Antibody side chains at the surface of ribosomal protein bS18

How can an antibody fit a site where acidic and basic side chains lie among hydrophobic patches and exposed backbone? Covering nonpolar surface is generally favorable, but each polar group taken out of water needs a new partner. That is the problem posed by the helices and loops of bS18, a protein of the bacterial small ribosomal subunit.

The target sequence is: MKRIISKKSNRIFKPKPCFFHVEKIKYIDYKDVELVSKYINNHGKILSSKITGNCAKHQRLISNVIKRARIMALIPFISERIRK

The starting antibody Fv is: VH: EVQLLESGGGLVQPGGSLRLSCAASGFTSSYDLESWVRQAPGKGLEWVSSILLSTGATYYADSVKGRFTISRDNSKNTLYLQMNSLRAEDTAVYYCARTNLFPYVPDPSSYVWGQGTTVTVSS VL: QAVLTQPASLSASPGASASLTCTLRSGINVRLRSIYWYQQKPGSPPQYLLRYLSEARKQQGSGVPSRFSGSKDASANAGILLISGLQSEDEADYYCMILKNNILVFGGGTKLTVL

Co-folded model of the target and the binder:
Amino acid sequence: MKRIISKKSNRIFKPKPCFFHVEKIKYIDYKDVELVSKYINNHGKILSSKITGNCAKHQRLISNVIKRARIMALIPFISERIRK
Amino acid sequence: EVQLLESGGGLVQPGGSLRLSCAASGFTSSYDLESWVRQAPGKGLEWVSSILLSTGATYYADSVKGRFTISRDNSKNTLYLQMNSLRAEDTAVYYCARTNLFPYVPDPSSYVWGQGTTVTVSS
Amino acid sequence: QAVLTQPASLSASPGASASLTCTLRSGINVRLRSIYWYQQKPGSPPQYLLRYLSEARKQQGSGVPSRFSGSKDASANAGILLISGLQSEDEADYYCMILKNNILVFGGGTKLTVL
């Protein structure tokens, strides 16, 4: 079986373009909380680039957007579920 | 559970005013978006206005800008819609609705609607 | 140019499946938006069914049967509500909604008839 080799030889050895490149997305507005929340987990932590698949440039962009949203009190810095 | 209850609807002449209330019971997160959504007879849902609880920011549909004012009394957990200069096309059932803007909260009760209050604008 | 477009009506037989579409206007990427689905029966307020962003980021409404599910067709820029095992009580109006710039944007609704 070539599960590891086939994945490395066929797809993973080529750098995958990140979602922002593929969809030609220039930026995410920090004020659009639902959209920004795509890139944070259920506790308000920024998802790693390994999970998001973003390139380094766009991962820095989204991290800065999220940090600005936190400062503006649009999303929490770290949250627990409080709705019960 | 979260429950929303609208009141303040009624019959009013064109040019008149009404104030709608939406009393909420249960827990409220600062990341909730509270909204008024209306439905004219036989028509679909139309968003009217929203307030974001974390910042107090308000948003209005173009059809109501300058005539309607959304506000909230956090101590009473009550949302308001002040409707001025009412027109016949404002006739609808008005619902209040809550949406959590931080959508990865797993509690589906964050997406609740009230039963609606009817506003009729006619001579 | 409507922001969300839904077919006005759809018919399906009891026990079959219905696939309700919600197409986003060009310029709004379905892959970035959670698609919210609501059911409304005559004389009642809308009721939340589910939201779908991705298989990892989805939520079923409280008490909503698992035969209701969400998905997306990215090539059509559309959200999809799938109702399997149709029952007569599923006859209702179905609305999709997105949150864009912190406001609610509704589709025009689809009247589902179960014949």

All structures and outcomes here come from computation, and none from measurement. Numbering is sequential along each chain and follows no antibody convention. Antibody residues are marked heavy or light, and the others belong to the target. Each candidate is made from the running best and compared with it.

Do leucine in place of heavy Phe102 and glycine in place of light Arg31 leave binding intact? Yes, and they are predicted to improve it. In CDR-H3, phenylalanine lies against Ser37, Ile40, Ile75 and Pro76, whereas leucine only grazes Ser37 and Ile40. In CDR-L1, glycine gives up a salt bridge to Glu23 and most contact with Phe19. Gains elsewhere may compensate: heavy Tyr104 hydrogen-bonds to the Ile40 backbone and light Asn102 settles against Val33. Neither substitution can be credited alone, and both enter the running best.

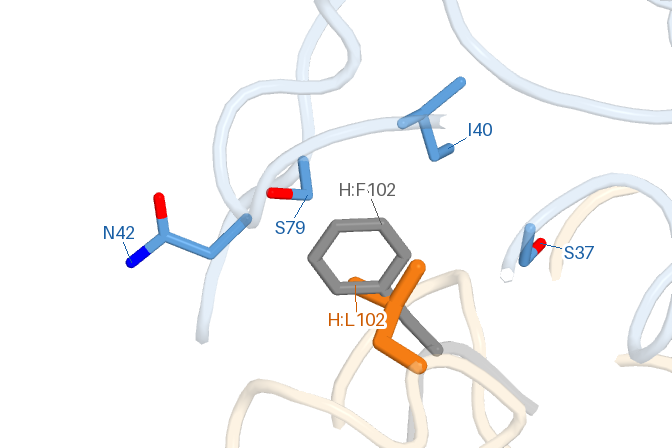
Leucine (orange) in place of heavy Phe102 (gray, overlaid on the new pose), with target Ser37, Ile40, Asn42 and Ser79 in blue. Here and below, any dashes link polar atoms that lie close in one sampled model; the text follows the consensus of the predictions, so the two can differ.

Does aspartate in place of heavy Ser29 tend to improve or spoil binding? It is predicted to spoil it badly. This CDR-H1 serine has no lasting target contact and the candidate cannot be placed reliably, so contacts do not explain the loss.

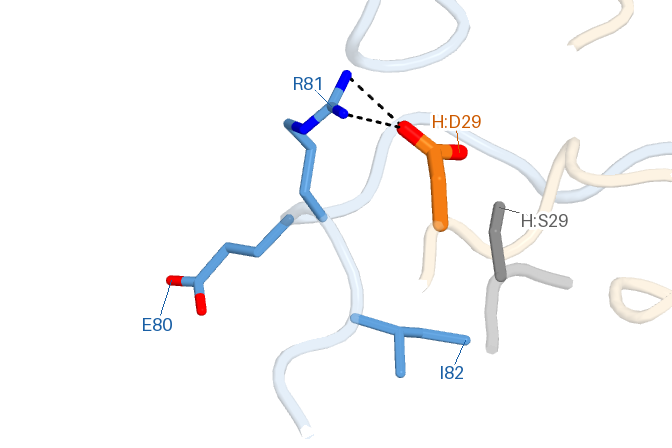
Aspartate in place of heavy Ser29, with target Glu80, Arg81 and Ile82.

What verdict describes the predicted effect of glutamine in place of heavy Tyr104? Negligible. The CDR-H3 tyrosine rests along Ser37, Ile40, Asn41 and Asn42, hydrogen-bonding to the backbone there. Glutamine bonds to the backbone of Ser37 and Ile40 and still meets Asn42, which may be a fair exchange. Tyrosine stays.

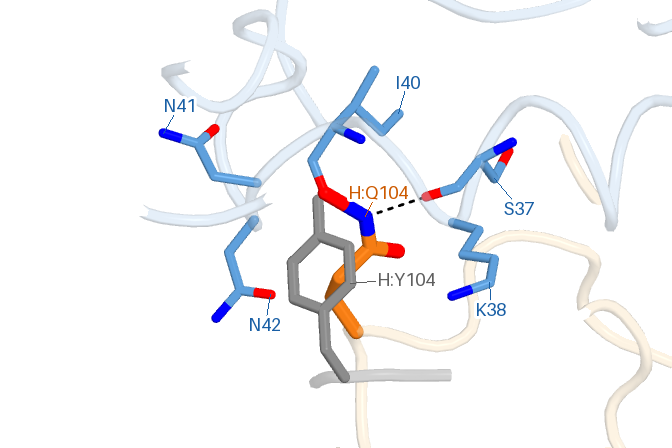
Glutamine in place of heavy Tyr104, with target Ser37, Ile40, Asn41 and Asn42.

Does isoleucine in place of heavy Leu101 leave binding intact? No, it impairs predicted binding. The CDR-H3 leucine fits against Val33 and Glu34, and isoleucine yields no trustworthy complex. Since the two are isomers, branching next to the backbone may suit this spot poorly.

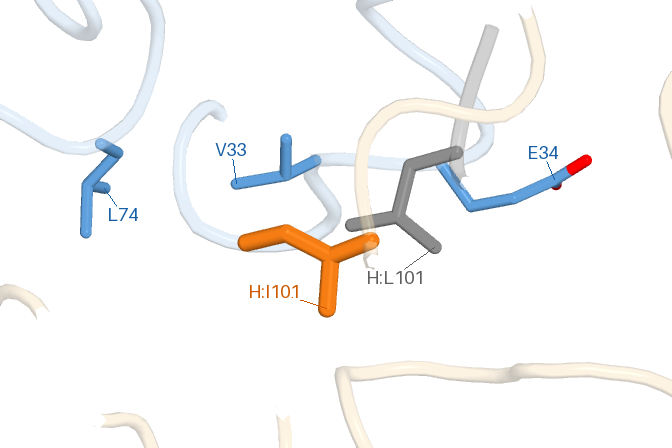
Isoleucine in place of heavy Leu101, with target Val33, Glu34 and Leu74.

Is aspartate in place of light Tyr36 likely to help or harm binding? It is expected to harm it greatly. The CDR-L1 tyrosine just brushes Glu34. An acid here could repel that glutamate, although there is no dependable structure to confirm it.

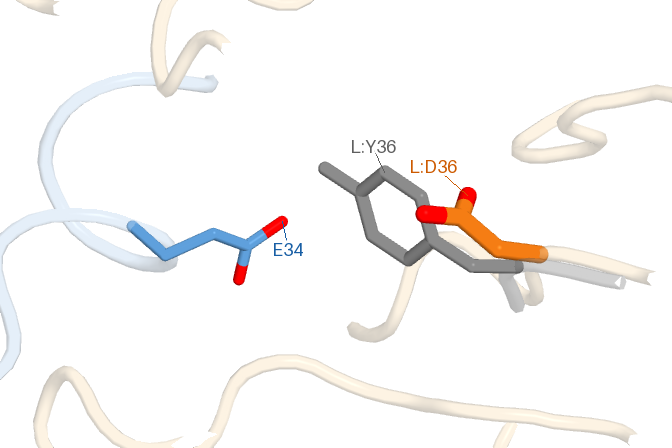
Aspartate in place of light Tyr36, with target Glu34.

What change in binding is predicted for valine in place of heavy Thr28? None. Neither side chain holds a target contact from this CDR-H1 position, so the hydroxyl appears dispensable. The running best keeps threonine.

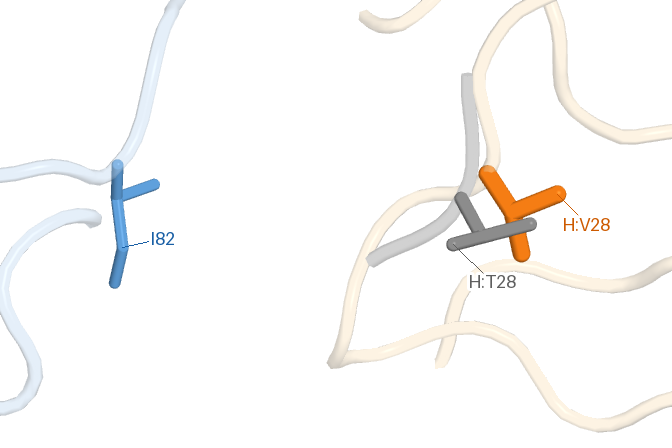
Valine in place of heavy Thr28, with target Ile82.

Is binding preserved with aspartate in place of heavy Phe27? No, modelled binding falls steeply. The phenylalanine makes no persistent target contact, and the candidate's placement is uncertain. An aromatic ring here often supports the CDR-H1 fold, so the damage may be indirect.

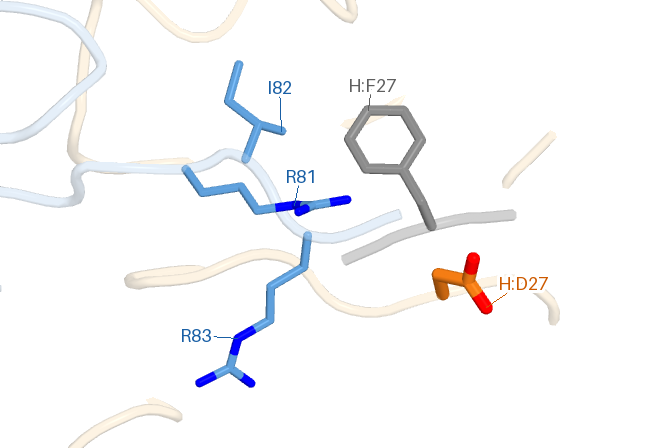
Aspartate in place of heavy Phe27, with target Arg81, Ile82 and Arg83.

Does tryptophan in place of heavy Tyr31 tend to strengthen or weaken binding? It is predicted to weaken it. The CDR-H1 tyrosine covers hydrophobic Ile75 and Pro76. Tryptophan gives no reliable arrangement, perhaps because its larger ring system does not fit.

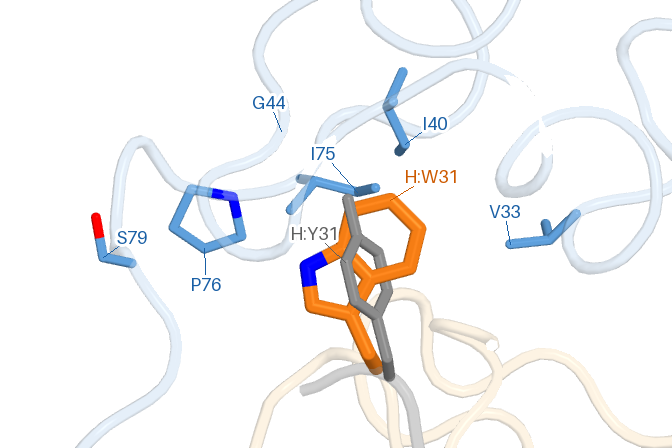
Tryptophan in place of heavy Tyr31, with target residues including Ile40, Ile75 and Pro76.

How would you sum up methionine in place of light Arg33? A large decline in predicted binding. The CDR-L1 arginine forms a salt bridge with Asp32. Methionine is also long but is uncharged, and the candidate finds no convincing position, suggesting that the charge pair matters.

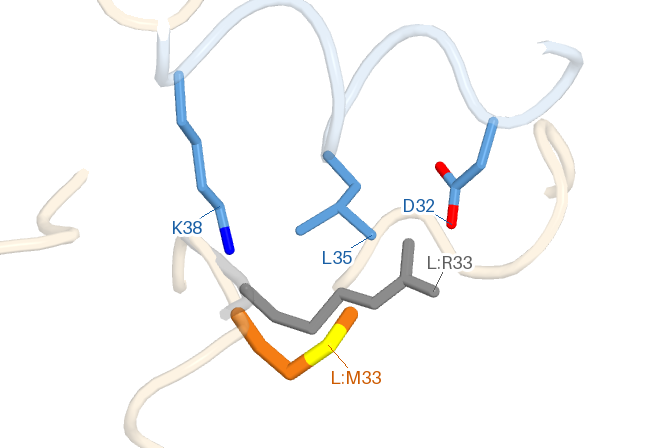
Methionine in place of light Arg33, with target Asp32, Leu35 and Lys38.

Does asparagine in place of heavy Leu101 leave binding intact? No, it is computed to impair it severely. A polar amide replaces the hydrocarbon lying against Val33 and Glu34, and no credible complex emerges. Taken with the milder loss for isoleucine, this suggests that both hydrophobicity and shape count here.

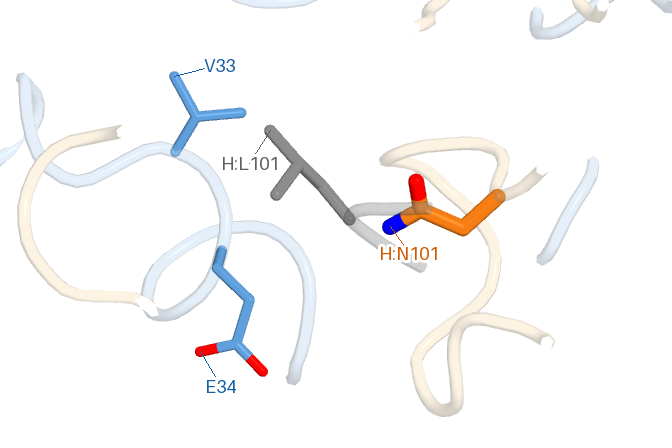
Asparagine in place of heavy Leu101, overlaid on the earlier pose, with target Val33 and Glu34.

Do valine in place of heavy Ser30 and tryptophan in place of light Asn102 tend to improve or spoil binding? They spoil it in the prediction. The CDR-H1 position has no stable contact either way. In CDR-L3, asparagine hydrogen-bonds to the backbone of Lys31 and Val33, while tryptophan only leans against them and Leu74. Hydrogen bonds to Asp32, Lys38 and Ile40 vanish elsewhere. Added bulk seems a poor trade for these bonds, though the substitutions are not tested separately.

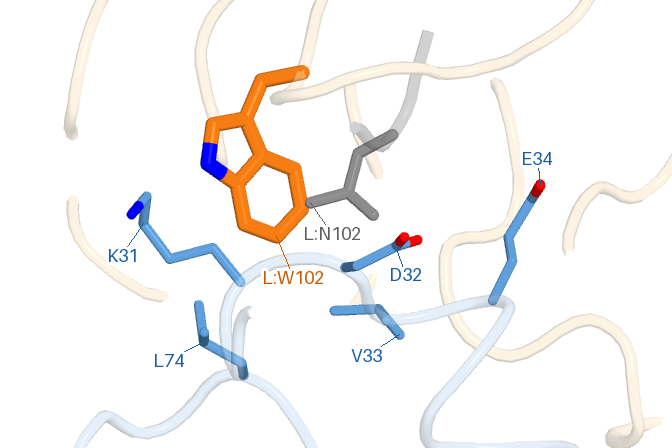
Tryptophan in place of light Asn102, with target residues including Lys31, Val33 and Leu74.

Which word describes the predicted consequence of histidine in place of light Leu99? Improvement. The CDR-L3 leucine touches Glu34 but offers its carboxylate no partner. Histidine keeps the contact and adds a hydrogen bond, which plausibly outweighs the bonds lost from light Ser34 to Glu34 and from heavy Tyr104 to Ile40. Histidine joins the running best.

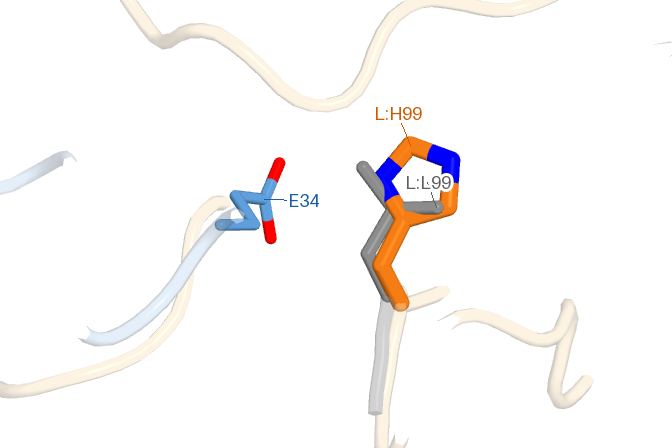
Histidine in place of light Leu99, with target Glu34.

Does leucine in place of heavy Thr55 leave binding intact? Yes, predicted binding is essentially untouched. The CDR-H2 threonine skims Ala73, while leucine lies against both Ala73 and Leu74. The extra contact brings no clear benefit, and threonine stays.

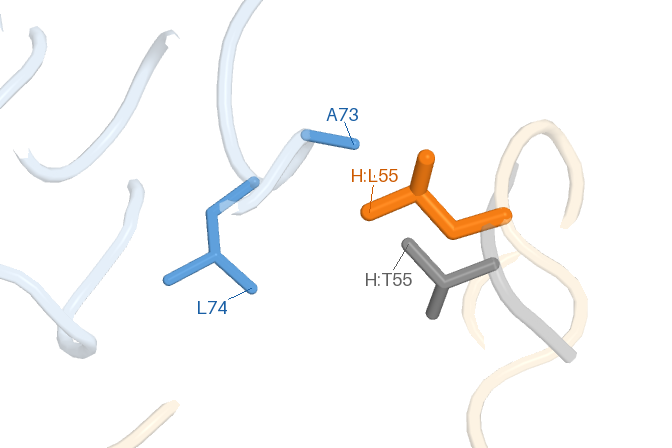
Leucine in place of heavy Thr55, with target Ala73 and Leu74.

Is valine in place of heavy Pro103 likely to help or harm binding? It is expected to help. The CDR-H3 proline contacts Ser37, while valine also reaches Glu34 and hydrogen-bonds to Ser37 through its own backbone. Unlike proline, valine has a backbone NH and more freedom, which may let the loop settle. Nearby, the heavy Leu101 backbone gains a bond to Ser37, heavy Leu102 meets Pro76 and heavy Tyr104 meets Ser37. Valine is carried forward.

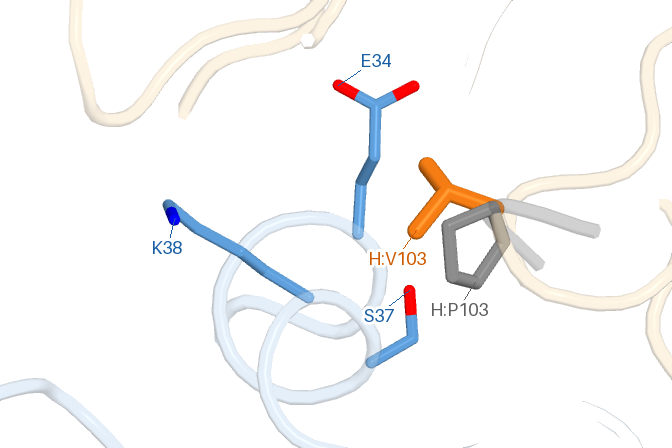
Valine in place of heavy Pro103, with target Glu34, Ser37 and Lys38.

What, briefly, follows from lysine in place of light Ser34 and histidine in place of light Asn101? A steep decline in computed binding. In CDR-L1, serine's glancing contact with Glu34 becomes a hydrogen bond from the lysine backbone. In CDR-L3, the asparagine backbone's bond to Asp32 gives way to histidine resting on Lys31. The antibody shifts, gaining contacts at Ser37 and Lys38 but losing others at Glu23, Glu34 and Pro76. Either substitution could be responsible.

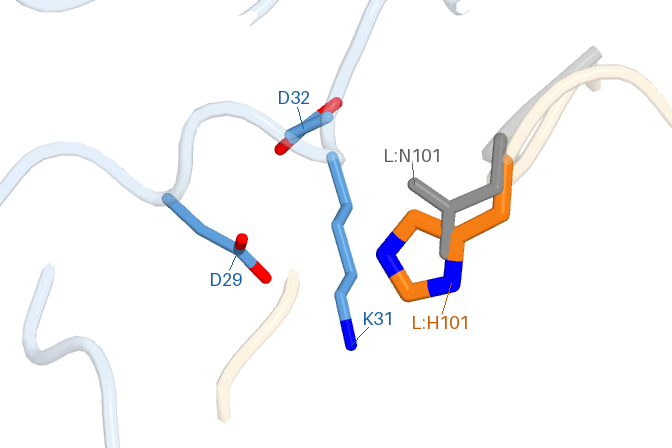
Histidine in place of light Asn101, the old binder overlaid on the new pose, with target Asp29, Lys31 and Asp32.

Is binding preserved with phenylalanine in place of heavy Tyr104 and aspartate in place of light Asn102? No, it is predicted to suffer greatly. Phenylalanine keeps the tyrosine's contacts. Aspartate still holds Val33, but loses the bond to the Lys31 backbone and brings negative charge near Asp32. Repulsion is a plausible cause, though the missing hydroxyl may also contribute.

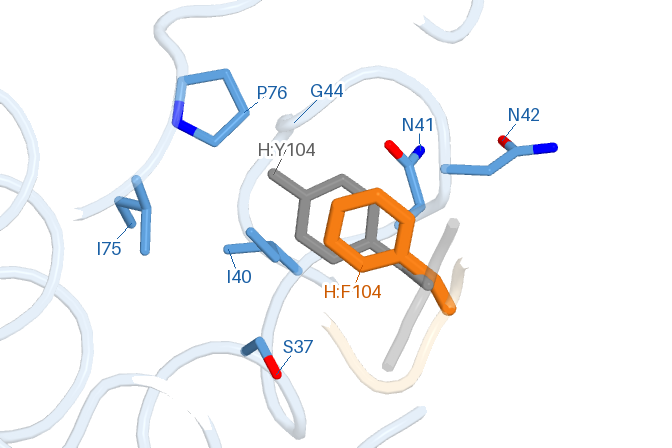
Phenylalanine in place of heavy Tyr104, with target residues including Ser37, Ile40, Asn41 and Asn42.

Do histidine in place of heavy Tyr111 and tyrosine in place of light Arg57 tend to strengthen or weaken binding? They weaken modelled binding. Neither residue at the CDR-H3 position steadily engages the target. The CDR-L2 arginine hydrogen-bonds to the backbone of Lys38 and Ile40, whereas tyrosine merely grazes them and Leu47. Those lost bonds may explain the result, but the pairing leaves this open.

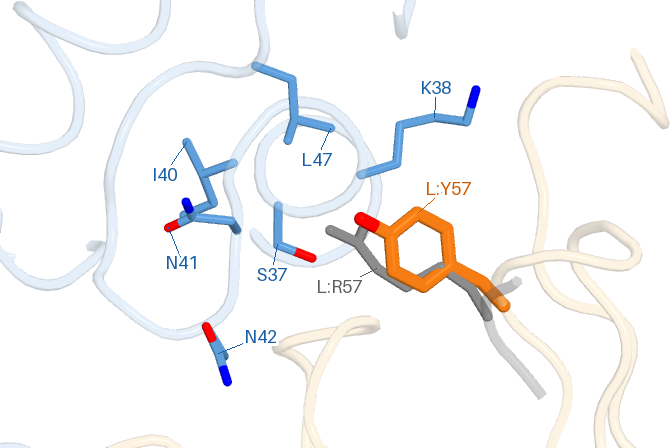
Tyrosine in place of light Arg57, with target residues including Lys38, Ile40 and Leu47.

How would you sum up threonine in place of heavy Ser54 with proline in place of heavy Leu102? A large predicted decline. The CDR-H2 serine bonds to the Ala73 backbone, and the CDR-H3 leucine touches Pro76. Threonine might crowd that bond or proline might distort its loop, but the modelled complex is too uncertain to say.

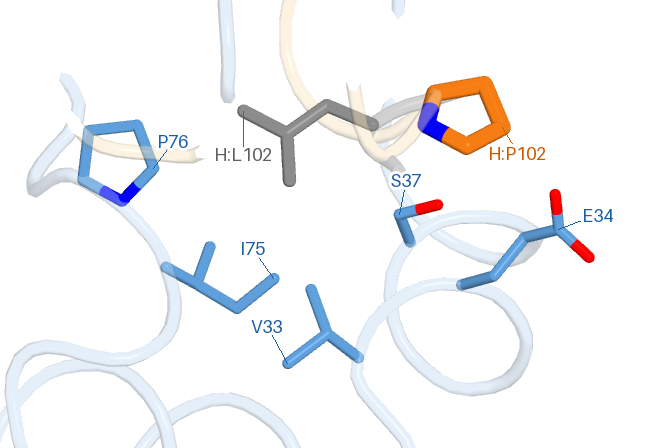
Proline in place of heavy Leu102, overlaid on the earlier pose, with target residues including Ser37, Ile75 and Pro76.

The best design overall carries heavy Leu102, heavy Val103, light Gly31 and light His99. Its predicted binding is far better than that of the start, and its interface is modelled with confidence.

Its sequence is: VH: EVQLLESGGGLVQPGGSLRLSCAASGFTSSYDLESWVRQAPGKGLEWVSSILLSTGATYYADSVKGRFTISRDNSKNTLYLQMNSLRAEDTAVYYCARTNLLVYVPDPSSYVWGQGTTVTVSS VL: QAVLTQPASLSASPGASASLTCTLRSGINVGLRSIYWYQQKPGSPPQYLLRYLSEARKQQGSGVPSRFSGSKDASANAGILLISGLQSEDEADYYCMIHKNNILVFGGGTKLTVL

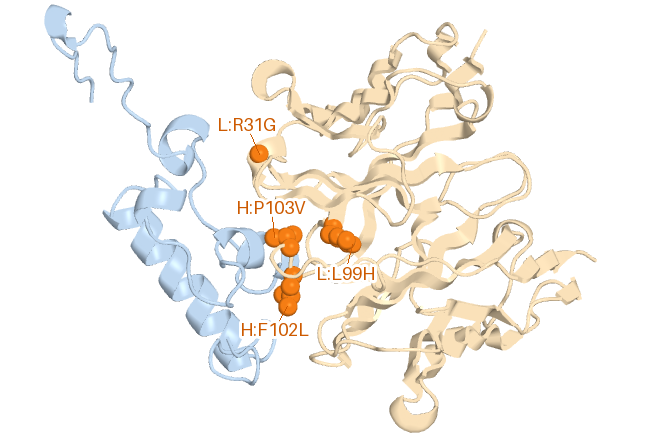
The whole final complex, with the target pale blue, the antibody pale orange and side chains that differ from the start as orange spheres.

The predictions favor polar partners for the target's acids: light Arg33 for Asp32, light His99 and light Tyr36 for Glu34, and light Asn29 for Glu23. Exposed target backbone is met by hydrogen-bonding side chains at light Asn102, light Arg57 and heavy Ser54. Nonpolar contact comes from heavy Leu101 at Val33, heavy Tyr31 along Leu74 to Pro76, and light Leu32 among Phe19, Ile25 and Leu35. Beside Ser37, valine is favored over proline at heavy 103, while heavy 104 accepts tyrosine or glutamine.

The predictions disfavor aspartate at heavy 27, heavy 29 or light 36, loss of the charge at light 33, a reshaped or polar side chain at heavy 101, and a larger ring at heavy 31. Less certainly, since the evidence comes from paired substitutions, they also argue against placing an acid beside Asp32 or trading hydrogen bonds to the target backbone for aromatic bulk.